Scientist: The target is 4,4'-diaponeurosporenoate glycosyltransferase from Micrococcales.

Target sequence: MTAHLPRPLTHVHVIVPANDEEALLPRALGSIDDAVAELHRSRPGVHARVVLVLDACVDRSREVAARHRDVTVVEVDRRCVGAARAHGVVVATADVAEPDTDHHWLAGTDADCVVPPDWLVRQVMLADAGLDLVTGTVQPDDELDAESLNRWHALHQLRDGHPHVHGANLGVRLSAYLAAGGFEPLAVHEDVGLVERIRASGAACLASSSVHVRTSGRTQGRTPGGFADYLGALVAQGSLTG

Starting minibinder: NESIEELLQRGGRKIREAARRGDPNITDVLFDAKAELWEKAQSDDEDADESAEEYYAAARELLELVIRLLNQ

Modelled complex:
């Protein structure tokens, strides 16, 4: 055992990739604003920043984003969520010196998600206790019909120790992120790959249902094999039996 | 007036009890225990640096307990 110096956070960076989310981005950014405000009230010594990465947007996402003065908005044309996430981290943390990376946290969510007001406070509390990675839970919103949502609950464990990895709800210490090589430029499974590498490094990891996010219940996705495709399969399953 | 060590022991008992019951949100018990430790560390006038070190060590011990229990 080595001596464990405390690693309290000084900075939280919210990283949000977006592709054509003009309809859902206002509620996503509003919920993030609320979480940042709650963090500021609870932990005024922790600075929070939000980086929104607009990846190949052709809708009004830029116009929506411009209404949020406290959000750093960057644009890329990668058509690749892993590349967009990685770029967001670089924008947020390029000037962070190596010794300070223990005191910076990355909180990832998606442009179609709603985070609870205590979303960041809960992650900071875990990080201050020494956690390097939290894999949170997600639940589709009520755009998904009740029967399909019931099937979701039968297949998904909303409990501590759950086995799920969702890019829409990952928190990671910057030092652990960098040691694992960060997000790879993958259109899908960029989140699974990162988490696997962090877990293999021996970092302190926790799967927690106390860090919970609501995601869009839509069934038409932008990414083949992504979350919306999975939800579409749940709906089709119900249609076949009904 | 509980010491940080006494709060740590009580927090540990609550976490273990929650795990035995199969509670789905043991992390919430950790948050409650950590908040009590923080409040105690903030109220200690004797040596702020020593109280902060005790707080972080206790919080880490509780987190490690949660991780161990979830991996059983």
């Amino acid at each position: 055992m080595t001596a464990h110096l405390p690693r309290p956070l000084t900075h939280v960076h919210v990283i949000v990739p977006a592709n054509d989310e003009e309809a859902l981005l206002p509620r996503a950014l509003g919920s993030i604003d609320d979480a940042v405000a709650e963090l500021h009230r609870s932990r005024p010594g922790v600075h929070a920043r939000v980086v929104l990465v607009l990846d190949a947007c052709v809708d009004r996402s830029r116009e929506v984003a411009a209404r949020h003065r406290d959000v750093t908005v960057v644009e890329v044309d990668r058509r690749c969520v892993g590349a967009a996430r990685a770029h967001g981290v670089v924008v947020a943390t390029a000037d962070v010196a190596e010794p300070d990376t223990d005191h910076h946290w990355l909180a990832g969510t998606d442009a179609d998600c709603v985070v609870p007001p205590d979303w960041l406070v809960r992650q900071v509390m875990l990080a201050d206790a020494g956690l390097d990675l939290v894999t949170g839970t997600v639940q589709p919103d009520d755009e998904l019909d009740a029967e399909s949502l019931n099937r979701w609950h039968a297949l998904h464990q909303l409990r501590d120790g759950h086995p799920h990895v969702h890019g829409a709800n990952l928190g990671v210490r910057l030092s652990a992120y960098l040691a694992a090589g960060g997000f790879e430029p993958l259109a899908v499974h960029e989140d699974v790959g990162l988490v696997e590498r962090i877990r293999a490094s021996g970092a302190a990891c926790l799967a927690s249902s106390s860090v919970h996010v609501r995601t869009s219940g839509r069934t038409q996705g932008r990414t083949p094999g992504g979350f919306a495709d999975y939800l579409g399969a749940l709906v089709a399953q119900g249609s076949l039996t009904g | 007036n509980e010491s940080i060590e006494e709060l740590l022991q009580r927090g540990g008992r609550k976490i273990r009890e929650a795990a035995r019951r199969g509670d789905p949100n043991i992390t919430d018990v950790l948050f409650d225990a950590k908040a009590e430790l923080w409040e105690k560390a903030q109220s200690d006038d004797e040596d702020a640096d020593e109280s902060a070190e005790e707080y972080y060590a206790a919080a880490r011990e509780l987190l490690e307990l949660v991780i161990r229990l979830l991996n059983q």

All structures and binding outcomes here are computed predictions, not measurements.

Binder Phe31, in helix 2, rests against target Arg122, Met125 and Leu126. Could p.Phe31Lys tighten the predicted hold?

Colleague: No, the predicted hold is far looser, with no reliable placement of the binder. A charged lysine probably cannot replace the ring on this largely nonpolar patch.

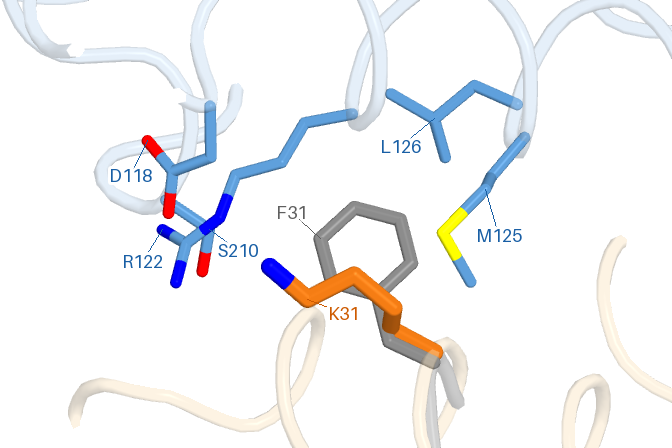
p.Phe31Lys overlaid on the earlier pose, with the old side chain gray, the new one orange, and target residues including Arg122, Met125 and Leu126 blue. Throughout, dashed lines are the polar contacts of just the one model drawn; the text goes by what most predictions agree on, which may be fewer bonds.

Scientist: In binder helix 3, Ala59 meets target Ala129, while Arg60 grazes target His4 and Ala129. Is the variant with p.Ala59Ile and p.Arg60Ile predicted to bind more tightly than the running best?

Colleague: No, far less tightly in the prediction. Both isoleucines keep the old contacts, so these don't explain the loss, and neither edit can be blamed alone.

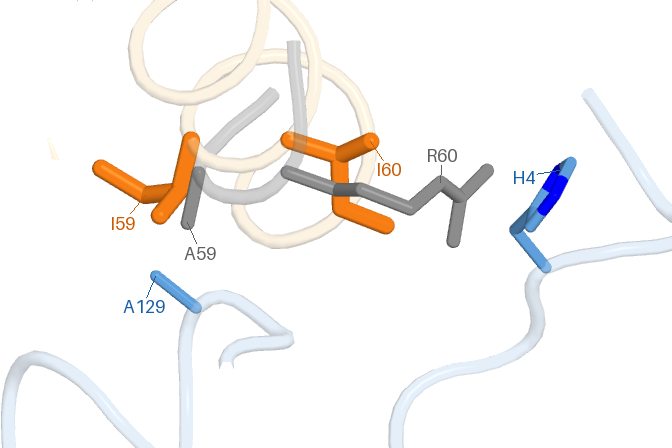
p.Ala59Ile and p.Arg60Ile with target His4 and Ala129.

Scientist: Binder Leu30, in helix 2, only brushes target Leu126. Up, down or flat: how does p.Leu30Phe affect predicted binding?

Colleague: Up. Phe30 settles against target Leu126 and Ala129, suggesting that the larger ring reaches nonpolar surface that leucine hardly covers. This variant becomes the running best.

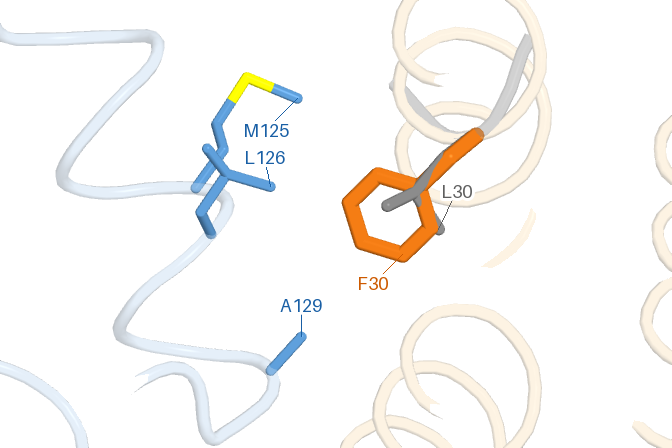
p.Leu30Phe with target Met125, Leu126 and Ala129.

Scientist: Binder Asp28, in helix 2, forms a salt bridge with target Arg122 and a hydrogen bond with Ser210, while binder Ala59 touches target Ala129. Do p.Asp28His and p.Ala59Leu together strengthen modelled binding?

Colleague: No, modelled binding weakens greatly, and the binder's position becomes uncertain. Histidine gives up the negative charge and leucine may crowd a close contact. Either could be responsible.

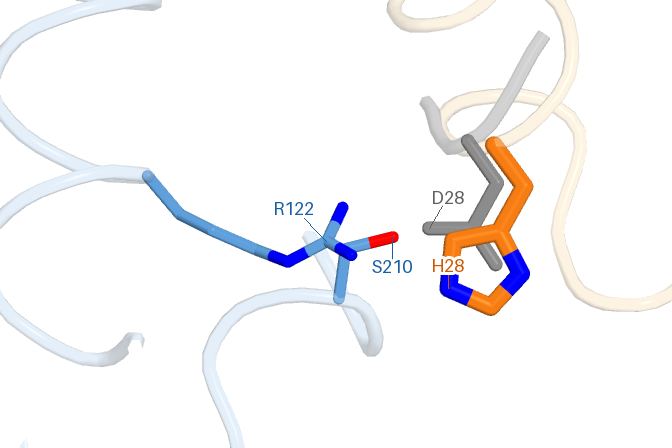
p.Asp28His with target Arg122 and Ser210.

Scientist: Back to binder Phe31, against target Arg122, Met125 and Leu126. Which better describes the p.Phe31Val variant, stronger or weaker than the running best?

Colleague: A much weaker binder is predicted, with no dependable bound arrangement. Since nonpolar valine fares poorly just as lysine does, the ring's size and shape probably matter too.

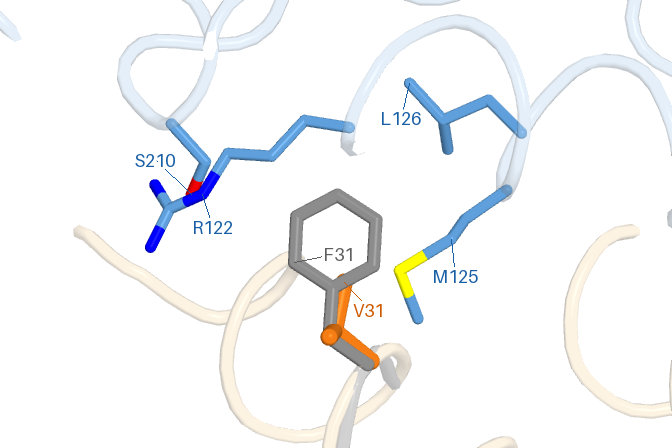
p.Phe31Val overlaid on the earlier pose, with target Arg122, Met125, Leu126 and Ser210.

Scientist: Binder Ala35 and Trp38, in helix 2, make no lasting target contact. Could p.Ala35Glu with p.Trp38Tyr give a tighter hold?

Colleague: Yes, a tighter hold is predicted. Binder Glu35 forms a salt bridge with target Arg43, and Tyr38 lies against that same loop residue. An acid and an aromatic ring both suit arginine's flat, positive group, so either may contribute. Both edits carry forward.

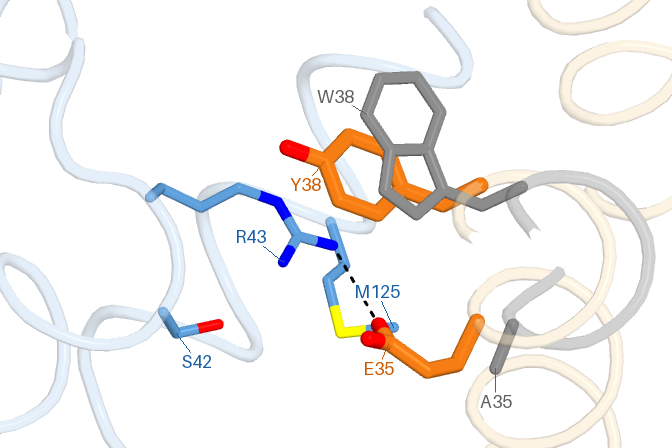
p.Ala35Glu and p.Trp38Tyr with target Ser42, Arg43 and Met125.

Scientist: Binder Arg60 now leans on target His4. Does the p.Arg60His variant bind more tightly than the running best?

Colleague: No, about as tightly, by the prediction. His60 hydrogen-bonds to the backbone of target Ala129, perhaps trading one modest contact for another. The binder keeps Arg60.

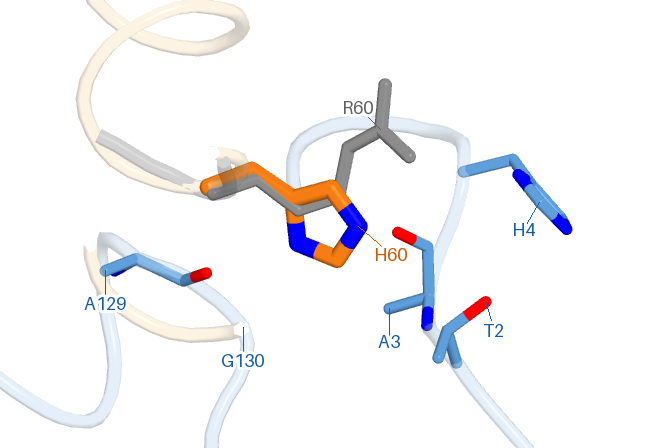
p.Arg60His with target His4, Ala129 and Gly130.

Scientist: Binder Gly12, in helix 1, has no persistent target contact, while Phe30 covers target Leu126 and Ala129. With p.Gly12Lys and p.Phe30Leu, is predicted binding up, down or flat?

Colleague: Down. Lys12 finds no steady partner, and Leu30 only skims target Leu126. Undoing the earlier phenylalanine gain is the likely cause, though the lysine could also play a part.

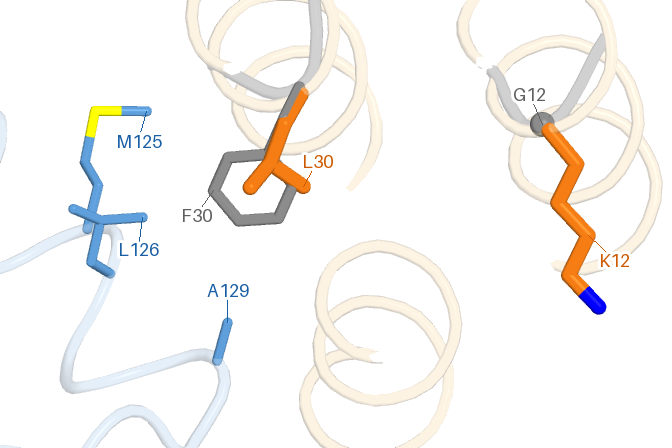
p.Gly12Lys and p.Phe30Leu with target Met125, Leu126 and Ala129.

Scientist: Binder Ile26 and Thr27 begin helix 2, and both backbones hydrogen-bond to target Asp160. The threonine side chain also hydrogen-bonds to target Asp160 and Ser208 and touches Ser210. Do p.Ile26Val and p.Thr27Asp bring stronger binding?

Colleague: No, predicted binding falls sharply, and no trustworthy complex emerges. Aspartate removes the hydroxyl and puts a negative charge beside target Asp160, a plausible cause, though the edits aren't separated here.

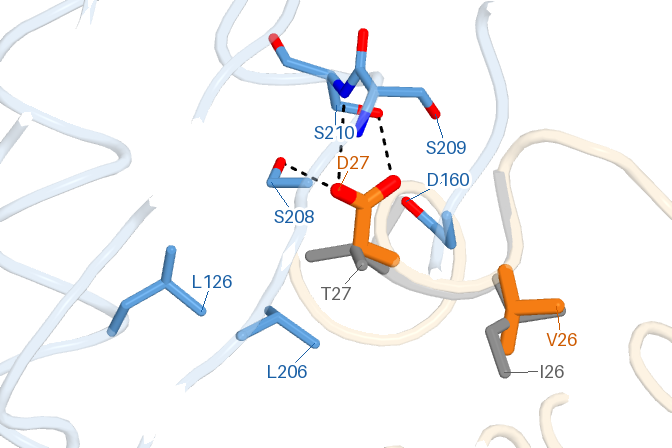
p.Ile26Val and p.Thr27Asp with target Asp160, Ser208 and Ser210.

Scientist: Binder Tyr56, in helix 3, lies against target Pro6 and Pro8. Is the p.Tyr56Arg variant a stronger binder or a weaker one?

Colleague: A far weaker one in the prediction, which cannot place it reliably. Aromatic faces stack well on proline rings, and flexible, charged arginine probably fits this loop poorly.

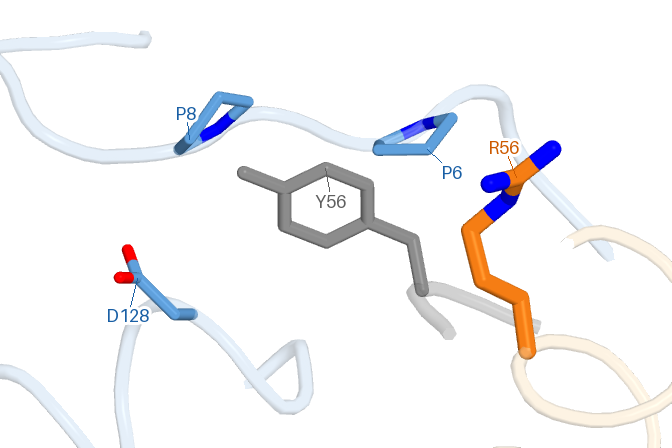
p.Tyr56Arg with target Pro6, Pro8 and Asp128.

Scientist: Binder Asp28 engages target Arg122 and Ser210, and binder Glu35 pairs with target Arg43. Could p.Asp28Glu with p.Glu35Ser tighten the hold?

Colleague: No, the computed hold stays similar. Glu28 keeps the salt bridge and hydrogen bond and adds packing against target Ser210. Ser35 merely brushes target Met125. Target Arg43 loses its salt bridge and its contact with binder Tyr38, but is also no longer near the positive binder Lys34. These changes may cancel, and neither edit is kept.

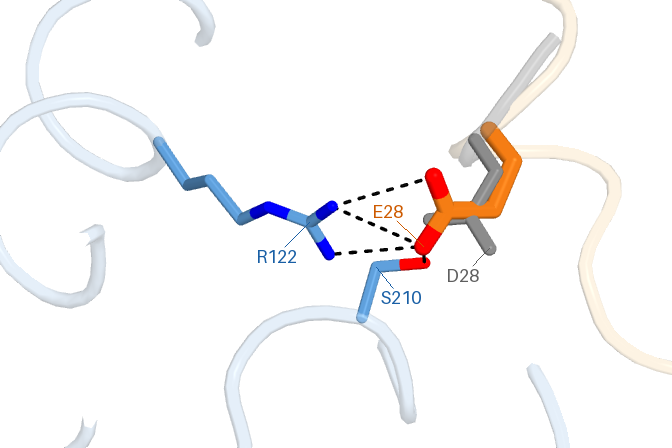
p.Asp28Glu with target Arg122 and Ser210.

Scientist: Binder Lys34, in helix 2, touches target Met125 and sits near the like charge of target Arg43. Does the p.Lys34Ile variant bind more tightly than the running best?

Colleague: Yes, more tightly, as modelled. Ile34 retains the Met125 contact, probably suiting that nonpolar side chain while removing the repulsion. Elsewhere, binder Thr27 shifts its packing from target Ser210 to Asp160 and gains a hydrogen bond to Ser210, while binder Phe30 loses target Ala129. This variant becomes the running best.

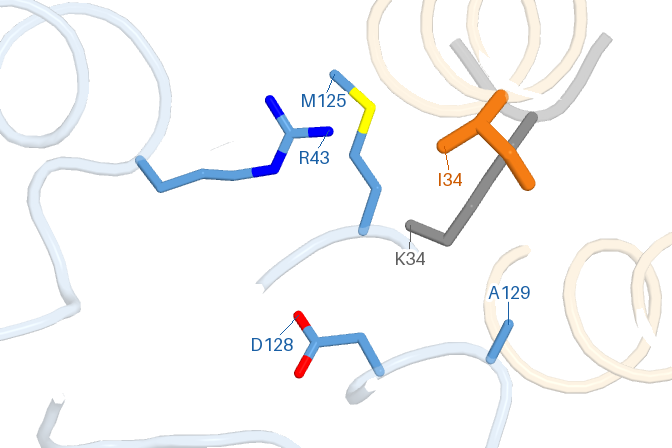
p.Lys34Ile with target Arg43, Met125, Asp128 and Ala129.

Scientist: Binder Leu63, in helix 3, nestles against target Ala129, Gly130 and Leu131. Does p.Leu63Trp send predicted binding up, send it down or leave it flat?

Colleague: Far down. Trp63 exchanges target Gly130 for Leu206, binder Phe30 regains target Ala129, and binder Tyr55 gains hydrogen bonds to target Arg43 and Asp128. Those contacts don't account for the drop, although tryptophan may be too bulky here.

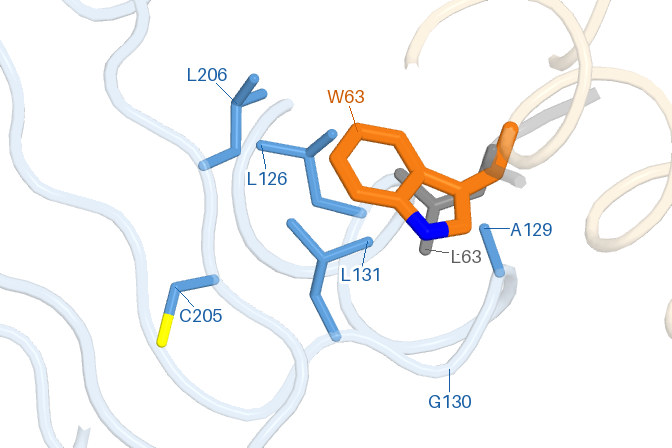
p.Leu63Trp with target Ala129, Gly130, Leu131 and Leu206.

Scientist: Binder Ile26 hydrogen-bonds through its backbone to target Asp160, and Val66, in binder helix 3, grazes target Leu206. Do p.Ile26Val and p.Val66His produce stronger binding?

Colleague: No, binding is expected to weaken. Val26 keeps the backbone bond, and His66 presses against target Leu206. However, target Ser210 loses hydrogen bonds with binder Thr27, which now packs against it, and with the backbone of binder Asp28. The salt bridge from binder Glu35 to target Arg43 also disappears. These losses may explain the decline, but can't be traced to one edit.

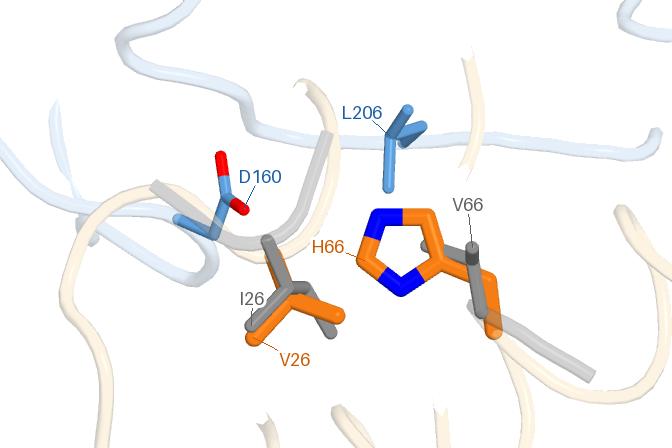
p.Ile26Val and p.Val66His with target Asp160 and Leu206.

Scientist: Binder Arg60 now both touches and hydrogen-bonds to target His4. Which describes the p.Arg60Lys variant, stronger or weaker?

Colleague: Neither; predicted binding is about equivalent. Lys60 scarcely reaches target His4 and Ala129, while binder Phe31 picks up target Val211. The His4 bond seems to contribute little, and the running best stands.

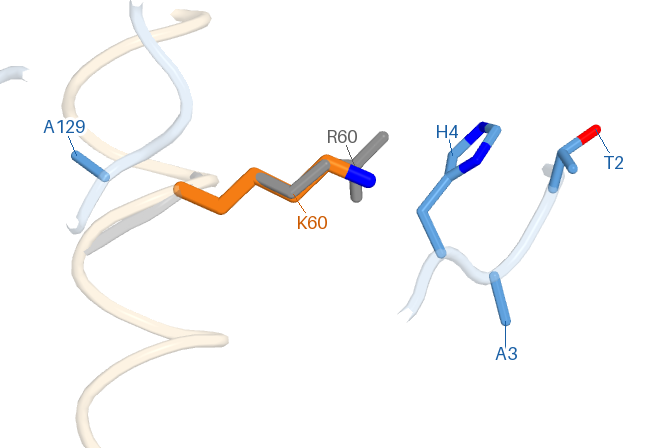
p.Arg60Lys with target Thr2, Ala3, His4 and Ala129.

Scientist: Which design is best overall?

Colleague: The one carrying p.Leu30Phe, p.Lys34Ile, p.Ala35Glu and p.Trp38Tyr. It is predicted to bind far better than the starting design, with a confidently modelled interface.

Final sequence: NESIEELLQRGGRKIREAARRGDPNITDVFFDAIEELYEKAQSDDEDADESAEEYYAAARELLELVIRLLNQ

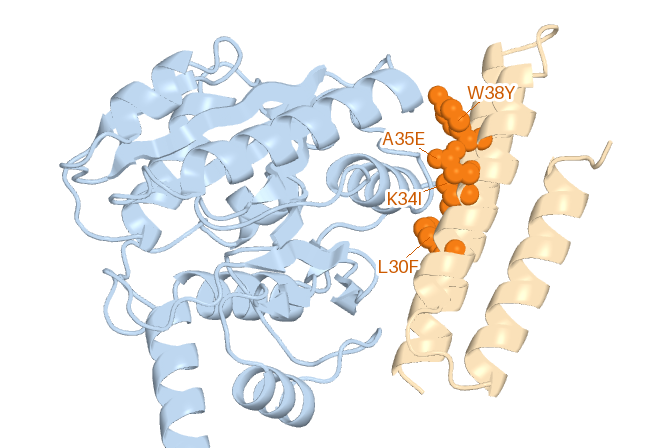
The final complex, with the target pale blue, the binder pale orange and side chains that differ from the start as orange spheres.

Scientist: What does this target want from a binder?

Colleague: The predictions favor nonpolar cover over target Met125 and Leu126, from binder Phe30, Phe31 and Ile34. Binder helix 3 adds aromatic Tyr56 against target Pro6 and Pro8, with small Ala59 and medium-sized Leu63 around target Ala129.

They also favor matched polar partners. The backbone of binder Pro24, Ile26 and Thr27 anchors on target Asp160, and the threonine hydroxyl bonds to target Asp160, Ser208 and Ser210. An acid at binder position 28 meets target Arg122, while binder Glu35 and Tyr38, favored as a pair, engage target Arg43. Binder position 60 accepts arginine, histidine or lysine.

The predictions argue against giving up the binder's rings at 30, 31 or 56, putting tryptophan at 63, or leaving a positive charge beside target Arg43. Larger residues at binder position 59, an acid at 27 and histidine at 28 or 66 also look unfavorable, though that evidence comes only from paired edits.